The site on the bacterial LexA repressor posed a mixed chemical problem. An exposed strand offered backbone hydrogen bonds, while the surrounding surface combined hydrophobic side chains, hydroxyl groups and acidic loops. A binder had to cover the nonpolar parts without leaving polar groups stripped of water and unpaired.

Target sequence: MPSDSQYLAALRSYYAKHKTLPSYAAIGRLVGLSSKASVAQMIGRLKEQQFLDSAPDRRLRPGKRFFERSIGENLHAGLPSPVEEAILDDLSIDSYLIRDPTNTMLIRVKGDSMVDAGILEKDIVVVERQSTALDGQIVVAVLEGELTLKRLRLDQGRPILLPENQNYAAIQPTEDFTILGVVVGLVRHY

Starting 66-residue minibinder: GLKDILLMFLYRKDGKQVLLANTFKNVDDKAFEIIKKTEEEIPDLIANKKYDEAEKKFEDLIKKLQ

Co-folded model of the target and the binder:
Amino acid sequence: MPSDSQYLAALRSYYAKHKTLPSYAAIGRLVGLSSKASVAQMIGRLKEQQFLDSAPDRRLRPGKRFFERSIGENLHAGLPSPVEEAILDDLSIDSYLIRDPTNTMLIRVKGDSMVDAGILEKDIVVVERQSTALDGQIVVAVLEGELTLKRLRLDQGRPILLPENQNYAAIQPTEDFTILGVVVGLVRHY
Amino acid sequence: GLKDILLMFLYRKDGKQVLLANTFKNVDDKAFEIIKKTEEEIPDLIANKKYDEAEKKFEDLIKKLQ
Repeated sequence: MPSDSQYLAALRSYYAKHKTLPSYAAIGRLVGLSSKASVAQMIGRLKEQQFLDSAPDRRLRPGKRFFERSIGENLHAGLPSPVEEAILDDLSIDSYLIRDPTNTMLIRVKGDSMVDAGILEKDIVVVERQSTALDGQIVVAVLEGELTLKRLRLDQGRPILLPENQNYAAIQPTEDFTILGVVVGLVRHY
Repeated sequence: GLKDILLMFLYRKDGKQVLLANTFKNVDDKAFEIIKKTEEEIPDLIANKKYDEAEKKFEDLIKKLQ
């Protein structure tokens, strides 16, 4: 018999394709429930678990947990681990990487000046827009009209923009620069 | 731990670029909150062309935190 996790999987697949959730009637056909009462009960359980919600206009919408995925722990390179031991919780990648969506931007990396920080060409860095930066943070700066990705060092109050690649020299800016934001995450697709 | 924080704003005023920048040294959590509050307030002042207010608020922050 299908479980609520299987019903949720079907709704997630529908949402990925259509960018909306189906009507109650369409949900029944999608998940194989023939009665309106069974559909309503299933939706009620998913709402209680925060996978689904009602919009202000009363339409069905994704809830807070709709975009979560399982996260495993103790996965070791090399020897296999038992799957049951590895999967302990749920995580939304979006919520993990983005704390303030309206103040976050994604920037694709060009070049190799940050490889020693584990940032490669064609990676996407998650950047929180702000006018402050701490010593040691990786920043996106505008320097001489160009975007640059560097580690900030504050040396006796003076900013130094450091590459993370020994083939590049540190930049002690002699002209004005500004900070666009601070790198708080990294996304790499293989 | 105590941290050093760079705060900076770059904007155009009457066709000229203006830079407000300062490094605050050994900032504790209380000072950090004060800096972040000023960071949140100054952009609106700049956007509304209240440059004297933005600049005064920046200078007052520097004086307050040494």

All structures and changes in binding described here were computed rather than measured. Each round modified the incumbent, the best design up to that point. Residues numbered 130 or higher belong to the target, and all others mentioned belong to the binder.

## Round 1: Lys3 and Ala21

Lys3 to Gln changed a first-strand residue lying against Leu134, and Ala21 to Arg changed a second-strand residue with no lasting target contact. With these installed, the design was predicted to be a superior binder and became the incumbent. Gln3 still touched Leu134, Arg21 reached Pro159, and Leu19 left Asp176. Arginine's reach plausibly helped, although neither replacement was tested alone.

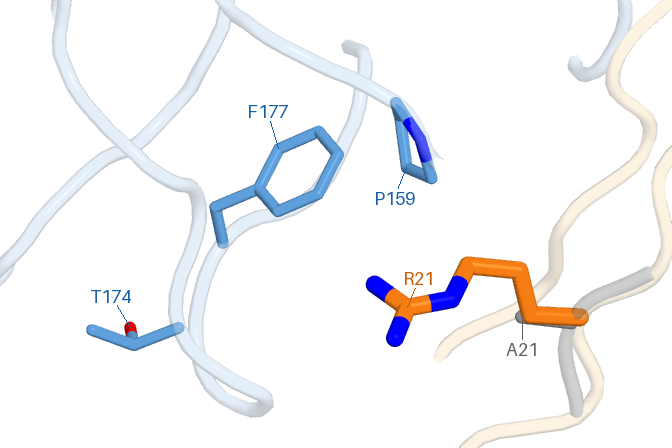
Ala21 to Arg, with the old side chain gray, the new one orange, and target residues Pro159, Thr174 and Phe177 blue. Dashes in these pictures mark polar contacts in a single prediction; the discussion ignores those that don't recur across predictions.

## Round 2: Glu39

Glu39 to Gln altered a helix residue that hydrogen-bonded to the backbone of Ser131 and Thr132 and to the Thr132 side chain. The prediction was a worse binder. Gln39 kept these bonds, but Lys36 lost its bond to Thr132. The carboxylate may have been a stronger acceptor, or may have helped position Lys36.

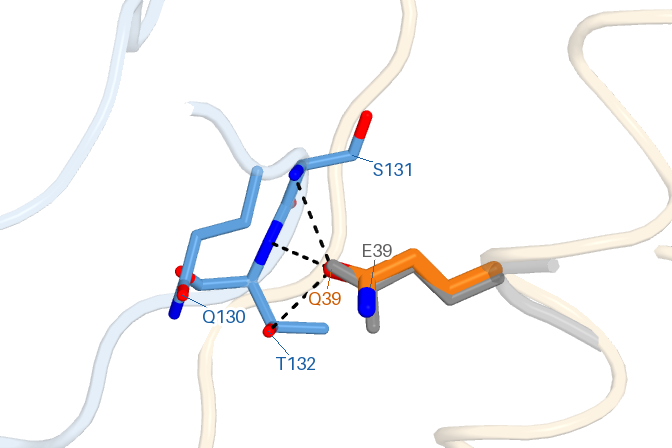
Glu39 to Gln beside Gln130, Ser131 and Thr132.

## Round 3: Leu6 and Leu10

Leu6 to Lys accompanied Leu10 to Asn in the first strand. Leu6 had paired with the Ala133 backbone and nestled against Leu152 and Leu154, while Leu10 touched Thr178. Predicted binding after the replacements was sharply reduced, and the binder could not be placed reliably. Putting a charge among the target's leucines was a likely cause, though Asn10 may have contributed.

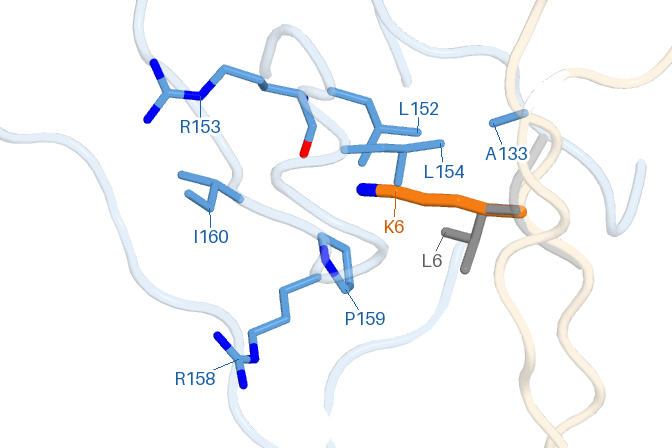
Leu6 to Lys, overlaid on the earlier pose near Ala133, Leu152 and Leu154.

## Round 4: Asp4 and Arg21

Asp4 to Arg was combined with Arg21 to Pro. Asp4, in the first strand, had bonded backbone to backbone with Asp135 and touched Leu154, while Arg21 rested on Pro159. The computed verdict on binding was strongly unfavorable, with no dependable bound arrangement. Proline lacks a backbone NH and may have distorted the second strand, but its effect was not isolated.

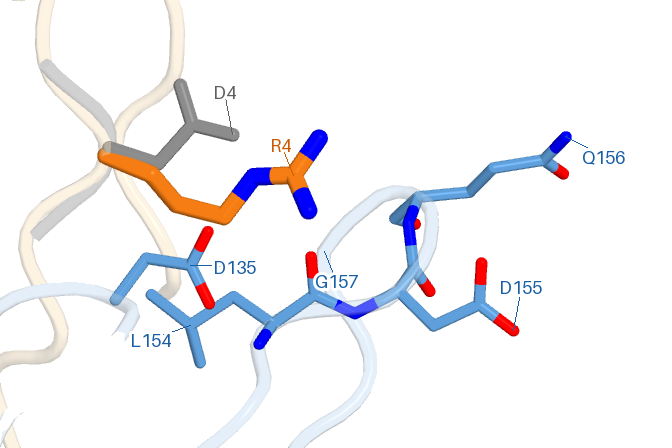
Asp4 to Arg, overlaid on the earlier pose near Asp135, Leu154 and Asp155.

## Round 5: Asp4 and Leu10

Asp4 to Tyr changed the residue beside Asp135 and Leu154, and Leu10 to Val changed the one on Thr178. With these in place, the design was predicted to be an inferior binder. Tyr4 added contact with Gln156 and Gly157, and Val10 stayed on Thr178. The contacts did not explain the decline.

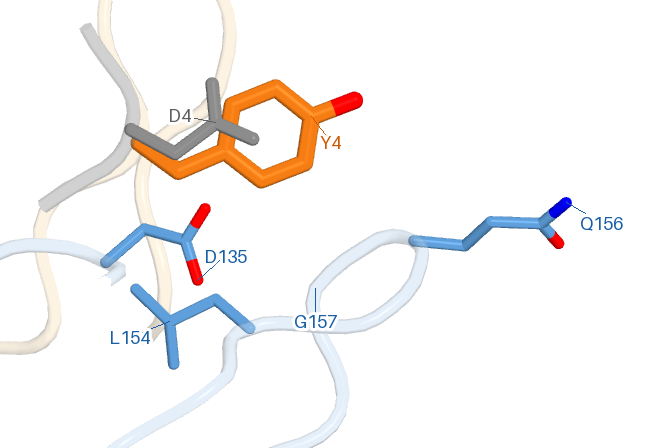
Asp4 to Tyr with Asp135, Leu154, Gln156 and Gly157.

## Round 6: Met8

Met8 to Ser shortened a first-strand residue that paired with the Ser131 backbone and lay across Phe177, Thr178 and Ile179. The prediction was a better binder, and Ser8 joined Gln3 and Arg21 in the incumbent.

Serine preserved the strand pairing and formed hydrogen bonds to Thr178 and the Ile179 backbone. Elsewhere, Leu6 reached Pro159, Leu19 regained Asp176, and Arg21 bonded to the Pro173 backbone. The small hydroxyl side chain apparently satisfied polar groups that methionine had merely covered, and may have let the binder settle closer.

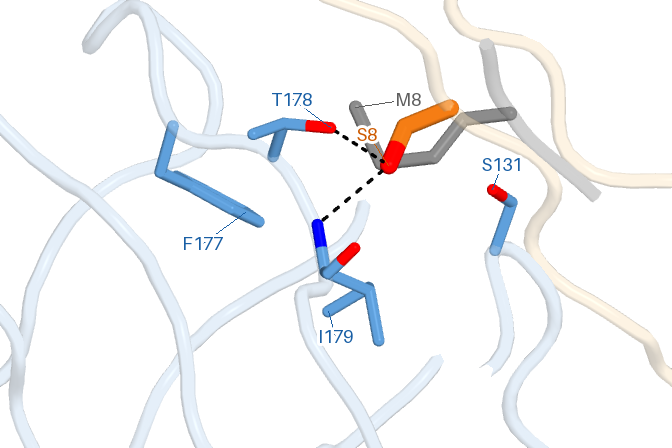
Met8 to Ser among Ser131, Phe177, Thr178 and Ile179.

## Round 7: Leu7 and Ser8

Leu7 to His changed a first-strand residue lying on Ser131 and Thr132, and Ser8 to Leu replaced the hydrogen-bond partner of Thr178 and Ile179. Modelled binding afterward was greatly reduced. His7 kept the same neighbors, while Leu8 packed much as methionine had, without serine's side-chain bonds. Arg21 also lost its bond to Pro173. This fitted a preference for a small polar residue at position 8, although histidine could have shared the blame.

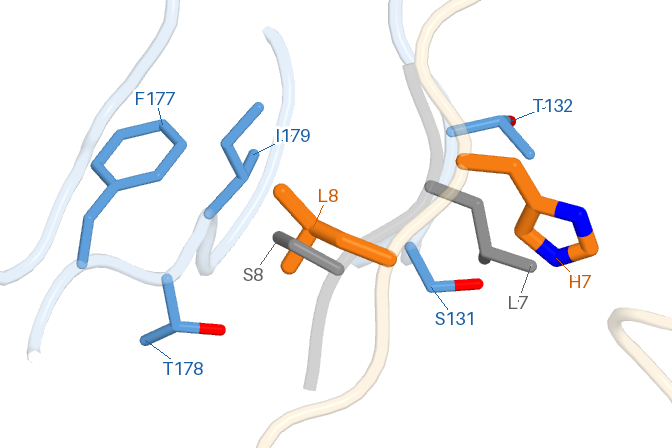
Ser8 to Leu and Leu7 to His near Ser131, Thr132, Thr178 and Ile179.

## Round 8: Ile5

Ile5 to Val trimmed a first-strand side chain touching Thr132 and Leu134. The predicted verdict on binding was neutral, and the incumbent stood. Valine touched the same residues, suggesting that isoleucine's extra carbon was dispensable.

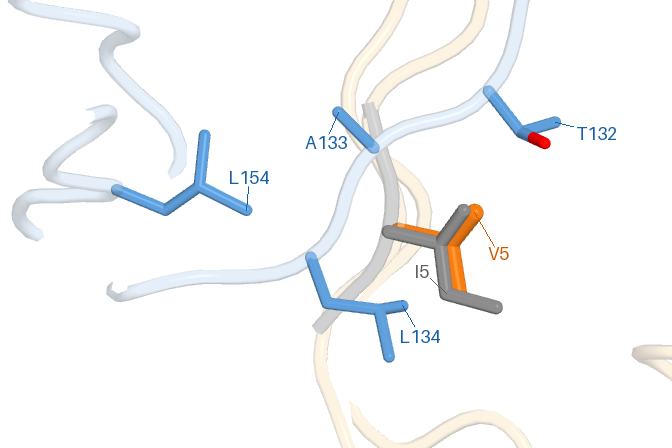
Ile5 to Val beside Thr132, Ala133 and Leu134.

## Round 9: Leu7 and Ser8

Leu7 to Trp and Ser8 to Tyr placed aromatic rings where leucine had met Ser131 and Thr132 and serine had bonded to Thr178 and Ile179. With these installed, the binder was predicted to be far inferior. No trustworthy complex emerged, perhaps because one or both rings crowded the paired strands apart.

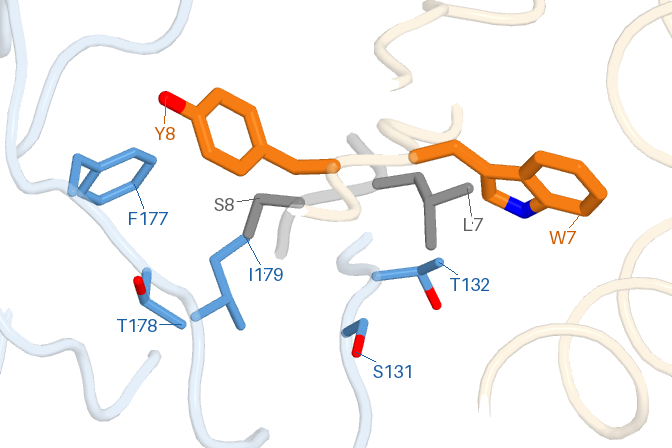
Ser8 to Tyr and Leu7 to Trp near Ser131, Thr132, Thr178 and Ile179.

## Round 10: Lys36

Lys36 to Ser shortened a helix residue that hydrogen-bonded to Thr132. The prediction was essentially no change in binding, and lysine was retained. Ser36 made no persistent target contact, so the original bond probably contributed little, as is common where water competes.

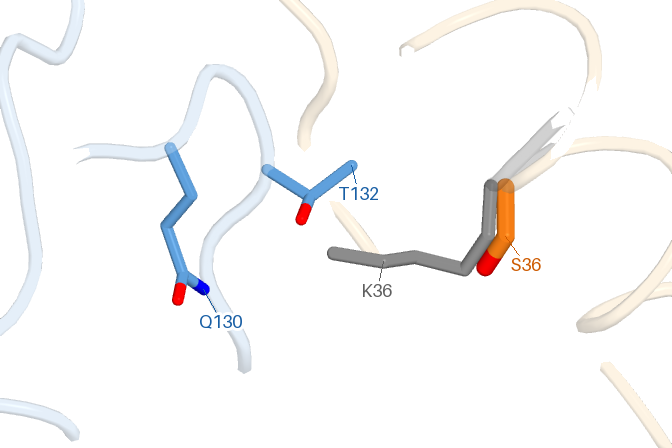
Lys36 to Ser near Gln130 and Thr132.

## Round 11: Asp4

Asp4 to Asn removed the charge from a residue that, in this incumbent, rested against Leu154. Computed binding after the replacement was about the same, so Asp4 stayed. Asn4 touched Leu154 and recovered the backbone bond to Asp135. Neither that bond nor the charge appeared decisive.

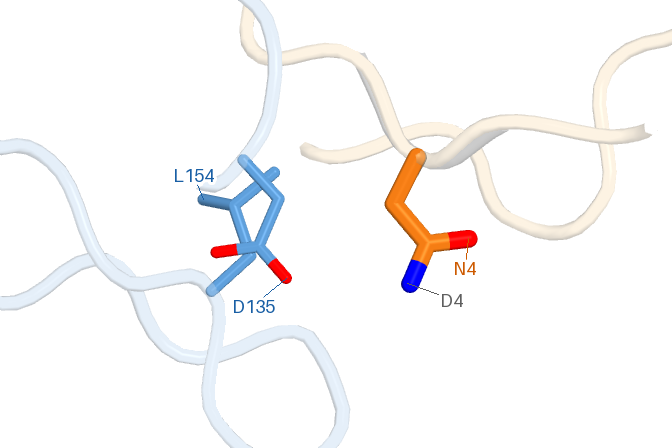
Asp4 to Asn with Asp135 and Leu154.

## Round 12: Asp4 and Leu19

Asp4 to Leu changed the residue on Leu154, and Leu19 to Lys changed a second-strand residue on Asp176. The modelled verdict on binding was strongly unfavorable. Leu4 kept its contact, but Lys19 formed no salt bridge with Asp176 and only grazed Thr174 and Glu175. Ser8 switched its bond from the Ile179 backbone to that of Phe177, where Arg21 lost a bond. A disturbed fit along this loop was a plausible cause, though neither replacement was isolated.

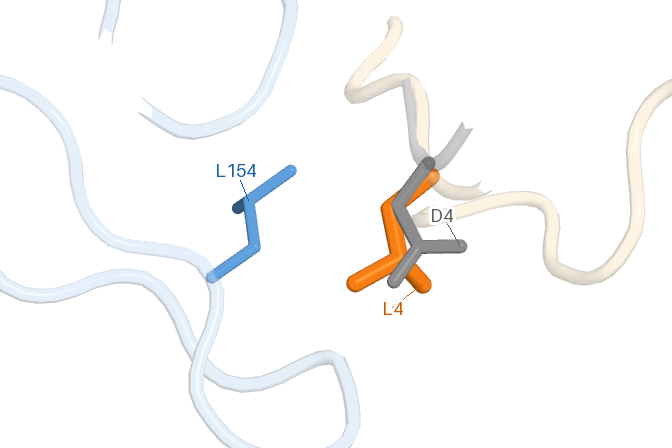
Asp4 to Leu beside Leu154.

## Round 13: Asp4 and Leu10

Asp4 to Tyr and Leu10 to Ser altered the residues touching Leu154 and Thr178, respectively. With these installed, the binder was predicted to be roughly equivalent, and neither was adopted. Tyr4 again reached Gln156 and Gly157, and Ser10 touched Thr178, while Ser8 lost its bond to that threonine. The contrast with round 5 could have reflected either the residue at position 10 or the changed incumbent.

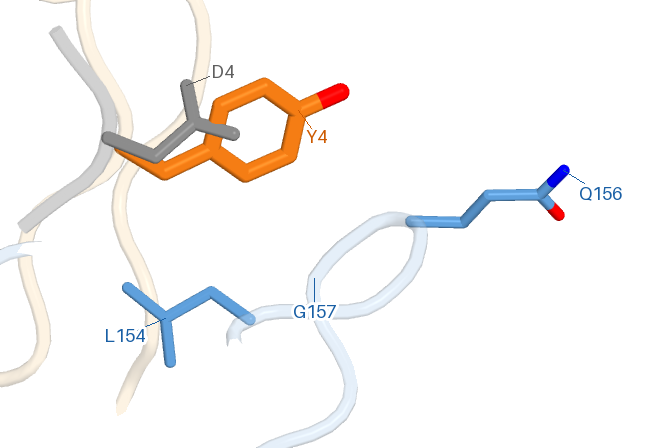
Asp4 to Tyr with Leu154, Gln156 and Gly157.

## Round 14: Ile5

Ile5 to Arg introduced a long, charged side chain where isoleucine had lain against Thr132 and Leu134. The prediction was a much worse binder. Arg5 found no stable partner, and Leu6, Leu19 and Arg21 lost contact with Pro159, Asp176 and Pro173, respectively. Given the tolerance of valine, compact hydrophobic packing here seemed to help seat the wider interface.

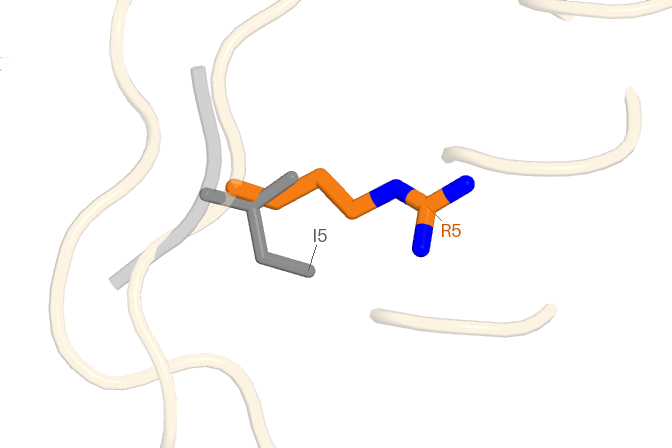
Ile5 to Arg, with the old binder overlaid on the new pose and no target residue near enough to draw.

## Round 15: Leu10 and Glu39

Leu10 to Tyr enlarged the residue on Thr178, and Glu39 to Leu replaced the carboxylate bonded to Ser131 and Thr132. Predicted binding afterward was severely reduced, and the binder's position was uncertain. Leucine's side chain cannot form glutamate's hydrogen bonds, which probably mattered, although tyrosine's bulk may also have interfered.

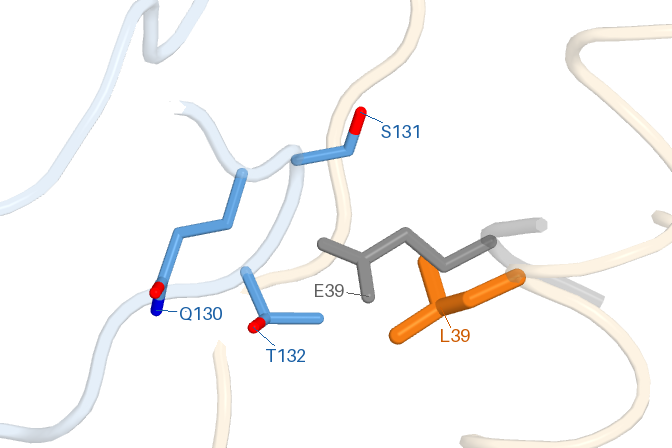
Glu39 to Leu near Gln130, Ser131 and Thr132.

## Round 16: Leu6 and Glu39

Leu6 to Asn was paired with Glu39 to Arg. Leu6 had sat among Leu152, Leu154, Pro159 and Ile179, and Glu39 had bonded to Ser131 and Thr132. The computed verdict on binding was strongly unfavorable, with no reliable placement. Asparagine likely suited the hydrophobic patch poorly, and arginine put a donor in place of an acceptor. Either could have been responsible.

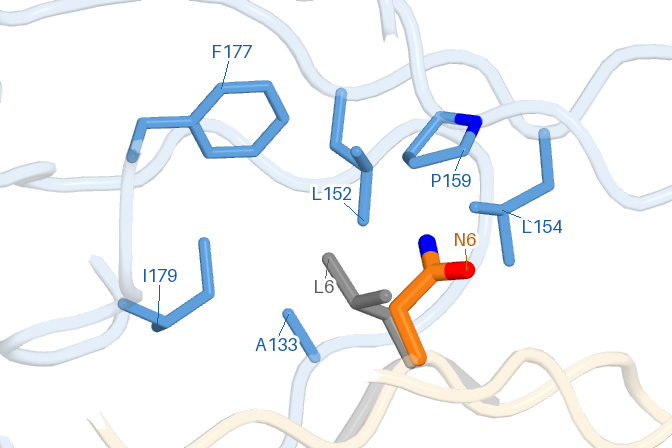
Leu6 to Asn, overlaid on the earlier pose among Leu152, Leu154, Pro159 and Ile179.

## Round 17: Ile5 and Leu19

Ile5 to Val changed the residue on Thr132 and Leu134, and Leu19 to Ile changed the one on Asp176. With these in place, the design was predicted to be a comparable binder, and the incumbent remained. Val5 kept its neighbors and Ile19 added Thr178, although Ser8 lost its bond there. Similar aliphatic side chains appeared interchangeable at these positions.

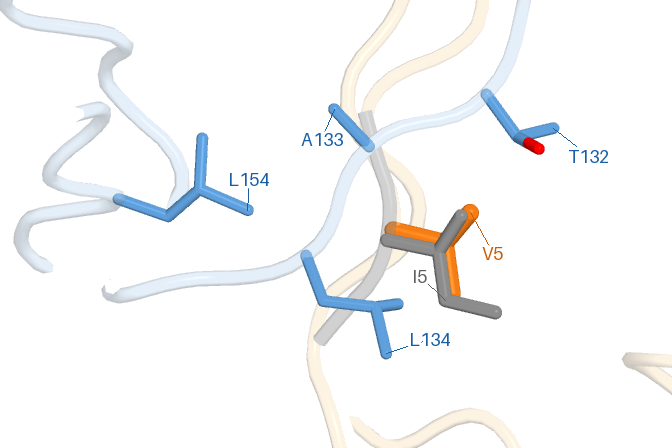
Ile5 to Val near Thr132, Ala133 and Leu134.

## Round 18: Leu7 and Glu39

Leu7 to Ala and Glu39 to Gly cut back side chains that met Ser131 and Thr132 from the strand and the helix. The prediction was a far worse binder, without a well-defined complex. Lost packing, lost hydrogen bonds and glycine's tendency to loosen helices were all possible causes.

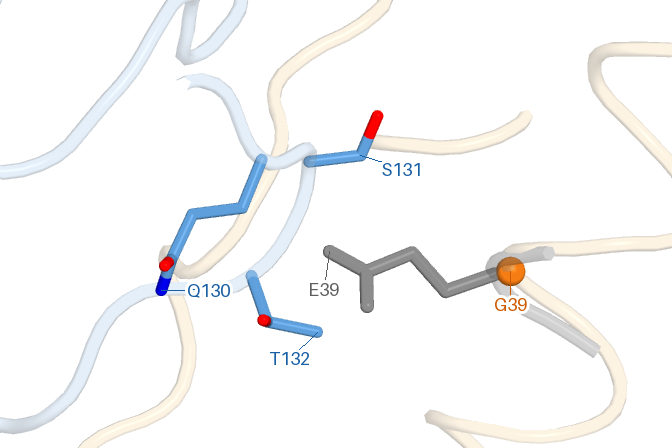
Glu39 to Gly, overlaid on the earlier pose near Gln130, Ser131 and Thr132.

## The final design and the target's preferences

The best design came from round 6 and carried Lys3 to Gln, Met8 to Ser and Ala21 to Arg. It was predicted to bind far better than the starting design, with a confidently modelled interface.

Final sequence: GLQDILLSFLYRKDGKQVLLRNTFKNVDDKAFEIIKKTEEEIPDLIANKKYDEAEKKFEDLIKKLQ

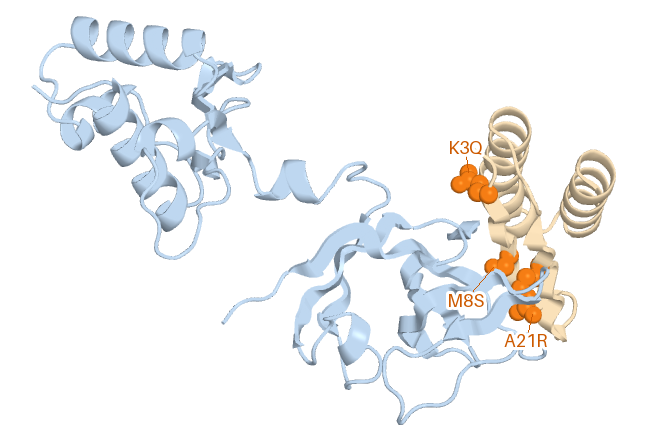
The final complex, with the target pale blue, the binder pale orange, and side chains that differ from the start as orange spheres.

The predictions favored a binder strand paired with the target's backbone at Ser131 and Ala133. Along it, they favored a compact hydrophobic residue at position 5, leucine at position 6 in the patch around Leu152 and Leu154, and serine at position 8 to bond with Thr178 and Ile179. From the helix, glutamate at position 39 was preferred even over glutamine.

Evidence for Leu7, an aliphatic residue at position 19 and Arg21 came only from paired replacements. In the final model, Arg21 lay against Pro159 and Phe177 and bonded to the backbone of Pro173, Glu175 and Phe177. Positions 4, 10 and 36 tolerated some changes without gain. The predictions argued against arginine at position 5 and, less directly, against polar residues at 6, bulk at 8, lysine at 19 and proline at 21.